Interviewer: A helix-borne tryptophan sits amid this site on the target, a methylated-DNA--protein-cysteine methyltransferase from Bacteroidota.

The target sequence is: MAAPKKSSNRLQTIKPSGKSDSGFFEMVYEVARQIPKGRVTSYGAIANCLGTKLSARMVGWAMNGAHLVKPKVPAHRVVNRLGILSGKHHFTPAGEMERLLKKEGVKIKNDTVVDFKKLFWDPAVELGF

The starting nanobody is: QVQLVESGGSLVQPGGSLRLSCAASGRTSSLAFMGWFRQAPGKEREFVAAIIWSIGNINYADSAKGRFTLSRDNTKNTVYLQMNSLKPDDTAVYYCAADRDTDSEEPTEEDYYWGQGTQVTVSS

The predicted pose of the binder on its target:
């Protein structure tokens, strides 16, 4: 499989025909897969990376299904704009999202990433958009 | 506030085709996401296909790509799922779901509007 060309139109699949080979959801998953271990990003940052008409909630719709997708999506690295683990209810057992982040060296207090601004990974910047 | 009514579920043979429809009524002006999920006995509910109204973007699960086509009728707030080349693994209750675009970043599926479901059975 050829690597996506990030500079031509955000994230690009191997079939850029404009027909459903790669929908918005798959583009969200591809951005999320690139979040480094020990870093986090937000729903809004992913939306901004992918287009000017996209909202954080649209990324949320995609992320609701992330646990069922292959290759694995590191959904635990996506938090809300305040650094809060708002998606934690998609992880089983309770506390699993926090556990995964702590395993990567990310400190959590009151469901919020400690030093969020320091750990923030902006895909628009990091992926060259 | 929003009601979703599915139709079109049936028994079909493998290789057959079926068209599901879902009509939304009530306070539909703020709906921004509409589509289909399915649940087979003993399995988690899974995403099948949906359209994001504001950008016209249609998304399919891998299991649906190439065989299912989602379309919409904006004048009726209706989406259709054309299912071709049906397989026994497609047997499930198919649910219509819809959501509004709000400032909340992480919608739970509990917050979606849900239809009652329509049974699709693919068997020889």
């Amino acid at each position: 499989m050829a690597a996506p060309k990030k500079s031509s139109n955000r994230l690009q699949t191997i079939k850029p025909s404009g027909k459903s080979d790669s929908g918005f959801f798959e583009m969200v998953y591809e951005v999320a897969r690139q979040i480094p271990k020990g870093r986090v990003t937000s729903y809004g940052a992913i939306a901004n990376c992918l287009g000017t008409k996209l909202s954080a909630r649209m990324v949320g719709w995609a992320m609701n299904g992330a646990h069922l997708v292959k290759p694995k999506v590191p959904a635990h690295r996506v938090v809300n704009r305040l650094g809060i683990l708002s998606g934690k209810h998609h992880f089983t057992p309770a506390g699993e999202m926090e556990r995964l982040l702590k395993k990567e060296g990310v400190k959590i207090k009151n469901d919020t990433v400690v030093d969020f601004k320091k750990l923030f990974w902006d895909p628009a910047v990091e992926l060259g958009f | 506030q929003v009601q979703l009514v599915e139709s079109g579920g049936s028994l079909v043979q493998p290789g057959g085709s079926l068209r599901l429809s879902c009509a939304a009524s009530g306070r539909t002006s703020s709906l921004a996401f509409m589509g289909w999920f399915r649940q087979a006995p003993g399995k988690e509910r899974e995403f099948v296909a949906a359209i994001i109204w504001s950008i016209g973007n249609i998304n399919y699960a891998d299991s649906a790509k190439g065989r299912f086509t989602l379309s919409r009728d904006n004048t009726k707030n209706t989406v259709y799922l054309q299912m071709n080349s049906l397989k026994p693994d497609d047997t499930a209750v198919y649910y219509c779901a819809a959501d509004r675009d709000t400032d909340s970043e992480e919608p739970t599926e509990e917050d979606y509007y849900w239809g009652q479901g329509t049974q699709v059975t693919v068997s020889s």

How do they meet?

Designer: All three binding loops, CDR1 to CDR3, gather around the target's Trp61, with CDR3 also engaging its Arg57 and CDR2 its Phe24 and Phe25. Numbering is sequential along each chain, not an antibody scheme. However plausible, all structures and outcomes here are computed rather than measured.

Interviewer: Could Asp99Asn/Pro107Gln cost the binder some grip?

Designer: Yes, the predicted grip loosens greatly. In the starting CDR3, Asp99 forms a salt bridge with target Arg57 and a hydrogen bond with target Trp61, while Pro107 rests against both. A charge and a rigid ring disappear together, and the variant cannot be placed reliably, so neither takes the blame alone.

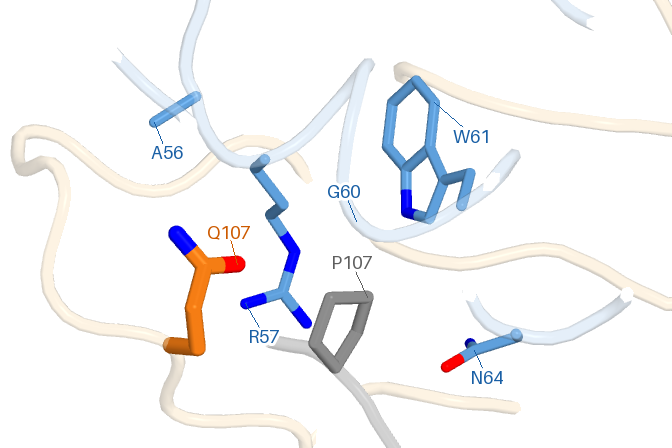
Pro107Gln overlaid on the earlier pose, old side chain gray and new orange, with target Arg57, Trp61 and Asn64 in blue. Dashes in these pictures mark polar contacts in a single prediction; a bond that most other predictions lack is treated as absent in the text.

Interviewer: Does Ala32Val/Asn57Arg/Asn59Leu/Glu106Ser improve recognition?

Designer: No, predicted recognition worsens sharply, with no dependable binding arrangement. The two CDR2 asparagines normally hydrogen-bond to the target backbone around Phe24 and Phe25. Losing those bonds may matter, but the accompanying CDR1 and CDR3 changes could too.

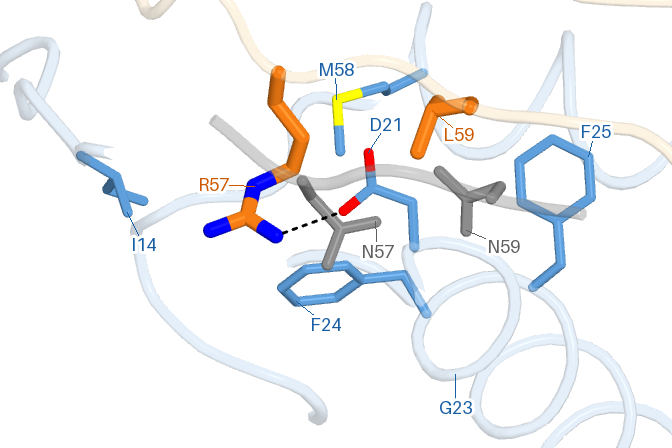
Asn57Arg/Asn59Leu with target Gly23, Phe24 and Phe25.

Interviewer: Where does Phe33His land relative to the starting design?

Designer: Far below it in predicted binding. Phe33 in CDR1 lies against target Trp61. Histidine is smaller and more polar, so it probably suits that aromatic surface less, though the variant has no trustworthy pose to inspect.

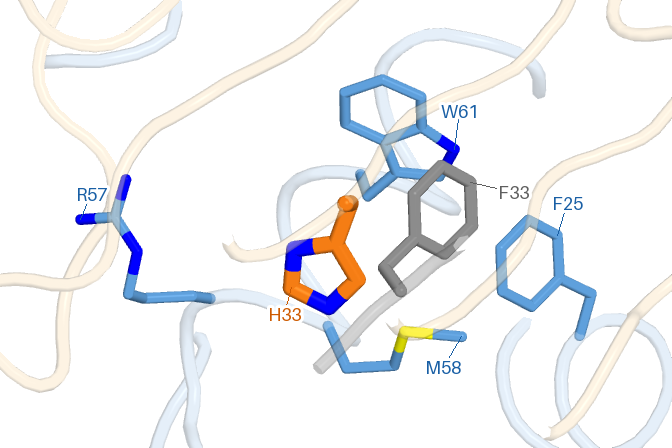
Phe33His with target Phe25, Met58 and Trp61.

Interviewer: What's the binding outcome of Asp101Pro?

Designer: A large predicted reduction. This CDR3 position loses its hydrogen bond to target Ser55. Binder Ser104 also loses a bond to target Arg57, and binder Pro107 leaves target Trp61, suggesting that proline's constrained backbone distorts the loop.

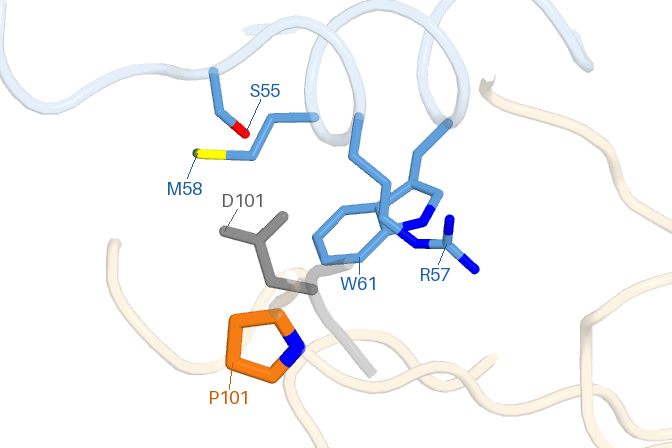
Asp101Pro with target Ser55, Arg57 and Trp61.

Interviewer: Does Gly56Ser give the target a stronger partner?

Designer: Yes, a stronger one as modelled, and it becomes the current lead. Neither residue at this CDR2 position touches the target consistently, although binder Thr108 now meets target His89. Serine might steady the loop, but local contacts don't explain the gain.

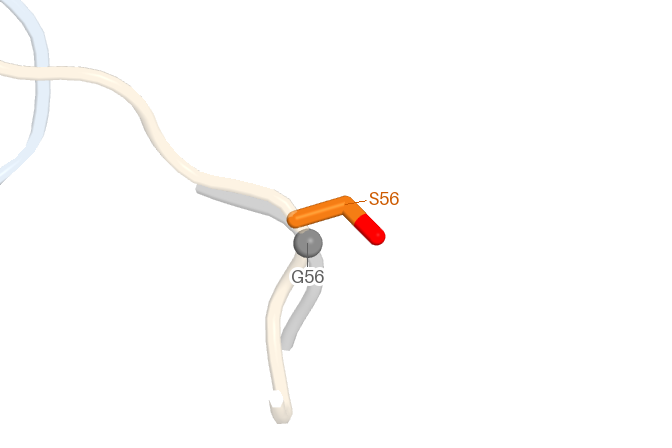
Gly56Ser, with no target residue close enough to draw.

Interviewer: Say Phe33Ile/Tyr112Asn goes in next. Gain, loss or no real change?

Designer: A predicted loss. Ile33 reaches target Phe25, Met58 and Trp61. In CDR3, Asn112 bonds to that tryptophan but gives up tyrosine's bond to target Asn64. The pose shifts and binder Ile52 leaves the tryptophan, so the two aromatic rings may help seat the binder.

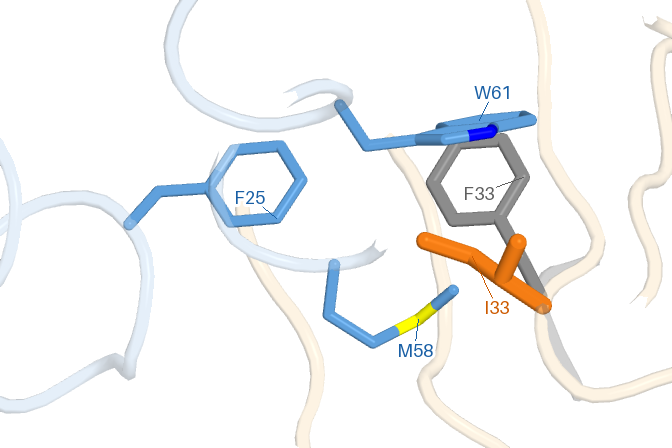
Phe33Ile with target Phe25, Met58 and Trp61.

Interviewer: Could Arg100Leu/Glu106Tyr/Pro107Ile/Thr108Asp weaken the grip?

Designer: Yes, the modelled grip loosens. In CDR3, Tyr106 makes new hydrogen bonds to target Asn64 and His90, but Ile107 keeps only proline's contact with target Arg57, and binder Asp101 releases target Ser55. The new contacts apparently don't compensate, though no single change is isolated.

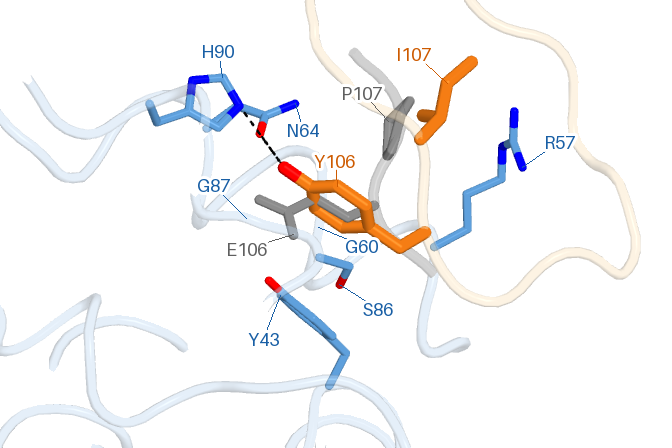
Glu106Tyr/Pro107Ile with target Tyr43, Arg57, Asn64 and His90.

Interviewer: Does Ile58Arg/Arg100Lys/Asp101Lys/Thr102Val confer better recognition?

Designer: No, computed recognition is far worse. Position 58 in CDR2 stays peripheral, while the three CDR3 positions lose their hydrogen bonds to target Arg57 and Ser55. Added positive charge near that arginine plausibly hurts, and valine lacks threonine's hydroxyl.

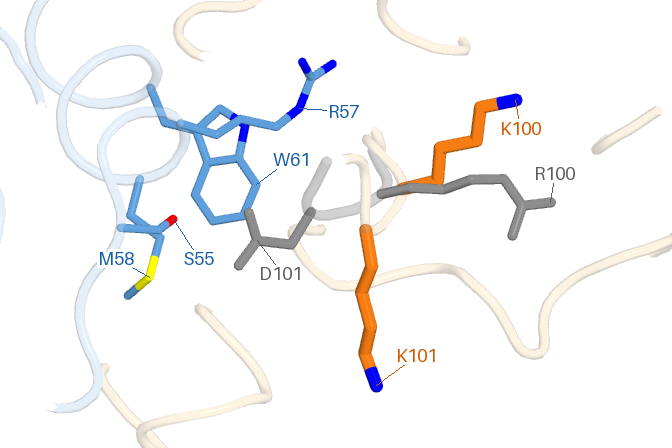
Arg100Lys/Asp101Lys with target Ser55, Arg57 and Met58.

Interviewer: Where does Asn59Ala land against the current lead?

Designer: Below it in predicted binding. Alanine still touches target Phe25 but cannot make asparagine's hydrogen bonds to the backbone of target Phe24 and Phe25. Nearby CDR2 isoleucines gain nonpolar contacts, which seem a poor substitute.

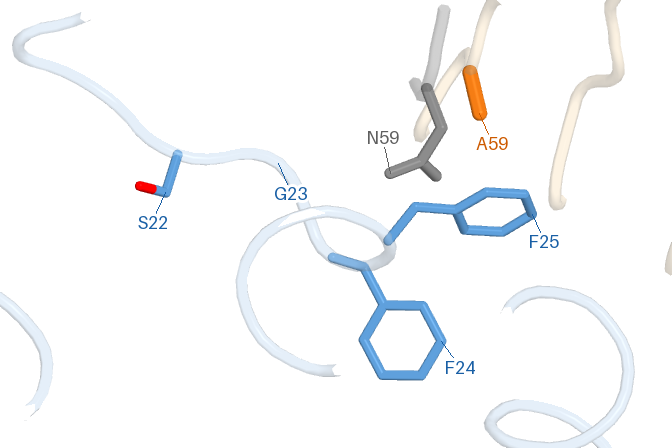
Asn59Ala with target Gly23, Phe24 and Phe25.

Interviewer: What does Ser104Glu do to binding?

Designer: No meaningful shift is predicted, so the lead stands. This CDR3 residue keeps its backbone bond to target Arg57 and trades a side-chain hydrogen bond for a salt bridge with it, apparently an even exchange.

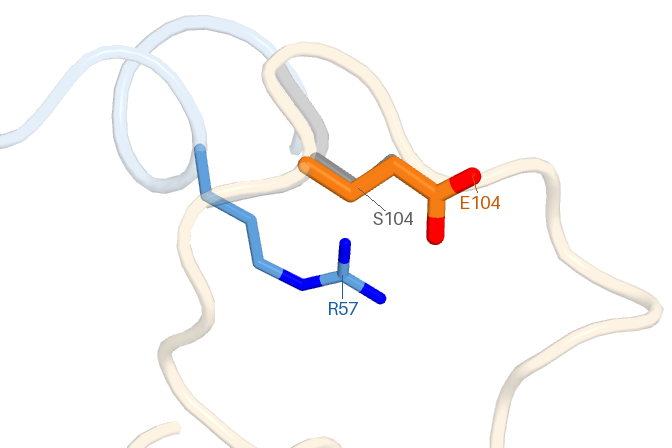
Ser104Glu with target Arg57.

Interviewer: Is the Ile58Gln/Asn59Trp variant a stronger partner?

Designer: No, it is expected to be much weaker. Gln58 loses a marginal contact, while Trp59 lies against target Phe25 and Gly65 without asparagine's bonds to the backbone. Binder Asn57 also loses its bond to target Phe24. A bulky ring seems unable to replace those polar links.

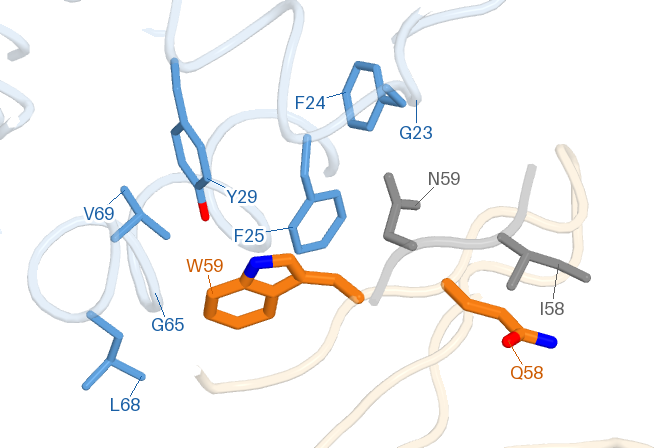
Ile58Gln/Asn59Trp with target Phe24, Phe25 and Gly65.

Interviewer: Suppose the binder carries Tyr112Met. Gain, loss or neither?

Designer: A computed loss. Tyrosine both leans on target Trp61 and hydrogen-bonds to target Asn64, whereas methionine only grazes the latter. The position probably benefits from a ring with a polar tip.

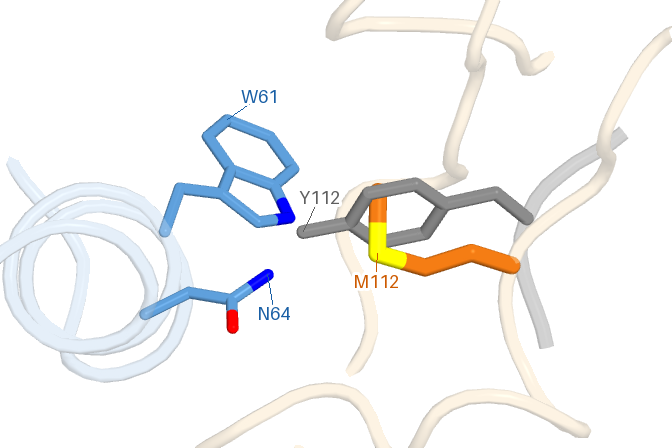
Tyr112Met with target Trp61 and Asn64.

Interviewer: Could Arg100Glu/Asp101Leu cost some grip?

Designer: No, the predicted grip stays about the same, and the lead is unchanged. Position 100 bonds to target Arg57 through its backbone, which survives the charge reversal. Leu101 loses the bond to target Ser55 but settles against target Met58 and Trp61, perhaps offsetting it.

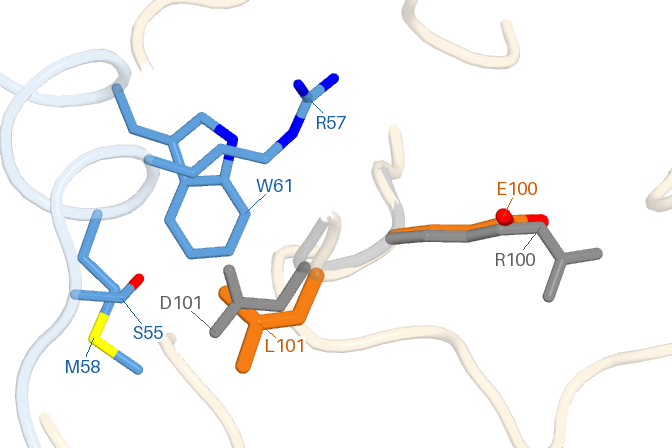
Arg100Glu/Asp101Leu with target Ser55, Arg57, Met58 and Trp61.

Interviewer: Does Phe33Tyr/Asn57Ser/Ser104Asp/Thr108Asn improve recognition?

Designer: Yes, predicted recognition improves, and all four changes join Gly56Ser in the current lead. Tyr33 keeps a ring against target Trp61 and also reaches target Phe25. Ser57 still bonds to the backbone of target Phe24, Asp104 retains only its backbone bond to target Arg57, and Asn108 leaves target His89. The wider aromatic contact may help, but the credit belongs to the set.

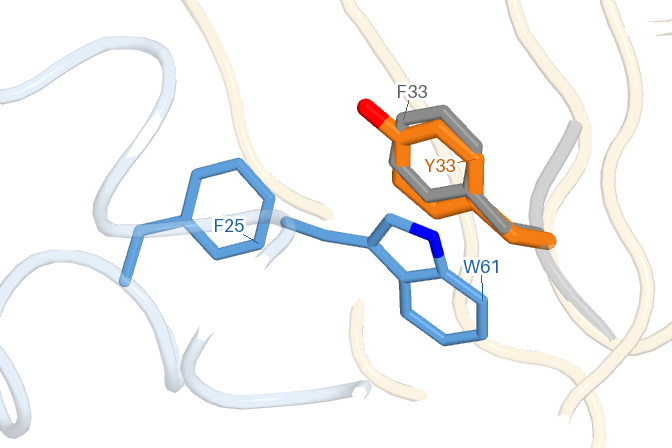
Phe33Tyr with target Phe25 and Trp61.

Interviewer: Where does Asp104Glu/Glu106Thr land relative to that lead?

Designer: Above it in predicted binding, so both changes carry forward. Glu104 preserves the backbone bond to target Arg57. Thr106 nestles against target Ser86 and hydrogen-bonds to it, while dropping glutamate's bonds to target Tyr43 and Gly87. A shorter side chain may be cheaper to immobilize, but contacts alone don't account for the gain.

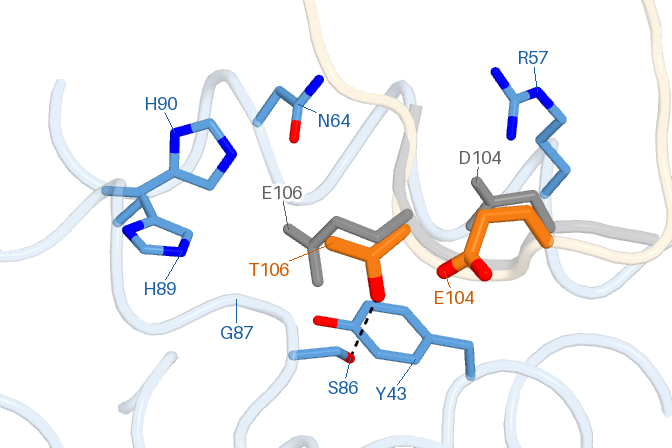
Asp104Glu/Glu106Thr with target Tyr43, Arg57 and Ser86.

Interviewer: What's the outcome of Thr106Ile?

Designer: A reduction in modelled binding. Isoleucine touches target Tyr43 and Ser86 but loses the hydrogen bond to that serine. Both side chains branch near the backbone, so threonine's hydroxyl or smaller size is the likely advantage.

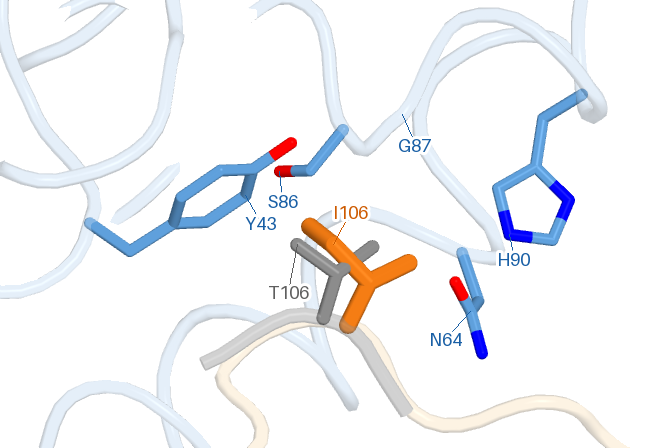
Thr106Ile with target Tyr43, Ser86 and Gly87.

Interviewer: Would Pro107Trp make a stronger partner than the current lead?

Designer: No, a weaker one is predicted. Tryptophan reaches a broad patch including target Tyr43, Met63 and His90, but abandons proline's seat on target Arg57, Gly60 and Trp61. Binder Glu104 and Thr106 also lose their hydrogen bonds, so accommodating the ring seems to displace the loop.

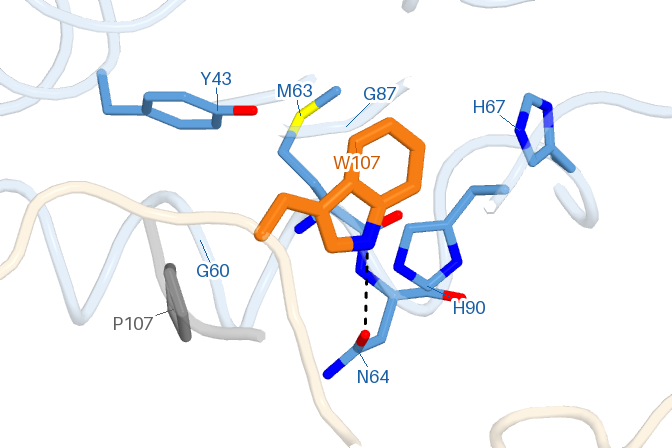
Pro107Trp, with the old binder overlaid on the new pose, beside target Tyr43, Met63, Asn64 and His90.

Interviewer: Say the binder takes Ser57Gln/Ile58Pro/Asp99Asn/Tyr112Glu. Gain, loss or no real change?

Designer: A large predicted loss, with no reliable placement on the target. Binder positions 57 and 58 only brush the target in the current lead, whereas Asp99 and Tyr112 between them hold target Arg57, Trp61 and Asn64. Those two are natural suspects, though proline could also distort CDR2.

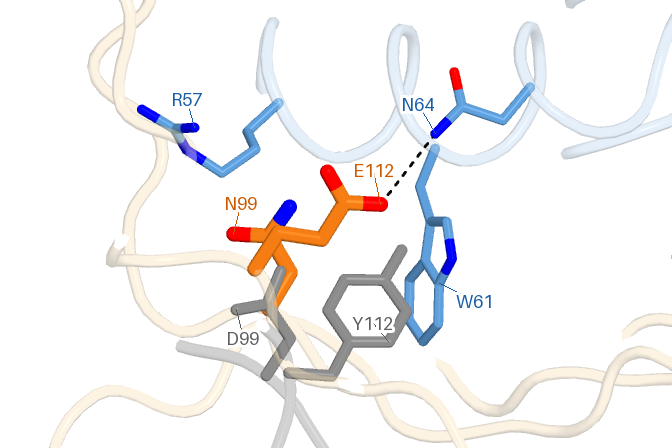
Asp99Asn/Tyr112Glu with target Arg57, Trp61 and Asn64.

Interviewer: Which design is best overall?

Designer: The one carrying Phe33Tyr/Gly56Ser/Asn57Ser/Ser104Glu/Glu106Thr/Thr108Asn. Its predicted binding is far better than the start's, and its interface is modelled with confidence.

Its sequence is: QVQLVESGGSLVQPGGSLRLSCAASGRTSSLAYMGWFRQAPGKEREFVAAIIWSISSINYADSAKGRFTLSRDNTKNTVYLQMNSLKPDDTAVYYCAADRDTDEETPNEEDYYWGQGTQVTVSS

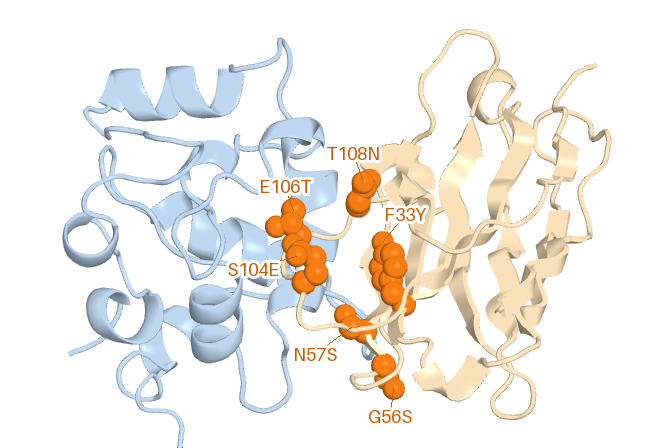
The whole final complex, target pale blue and binder pale orange, with side chains that differ from the start as orange spheres.

Interviewer: What does this target want from a binder?

Designer: The predictions favor enclosing target Trp61 with aromatic rings at binder positions 33 and 112, nonpolar Ile52 and compact Pro107. Beside target Phe24 and Phe25, they favor a small amide at binder position 59 to bond with the backbone, surrounded by the binder's hydrophobic Phe47 and Ile55.

In the favored CDR3, acidic Asp99 and Glu105 pair with target Arg57 and Arg81 respectively, although no variant isolates either. The binder's Thr102 and its backbone at 100 and 104 also hold target Arg57, and those last two positions accept different side chains. At binder position 106, small, polar threonine suits target Ser86.

The predictions disfavor histidine at binder position 33, proline at 101, tryptophan at 107, and losing the amide at 59 or the tyrosine at 112. Extra positive charge near target Arg57 is probably best avoided too.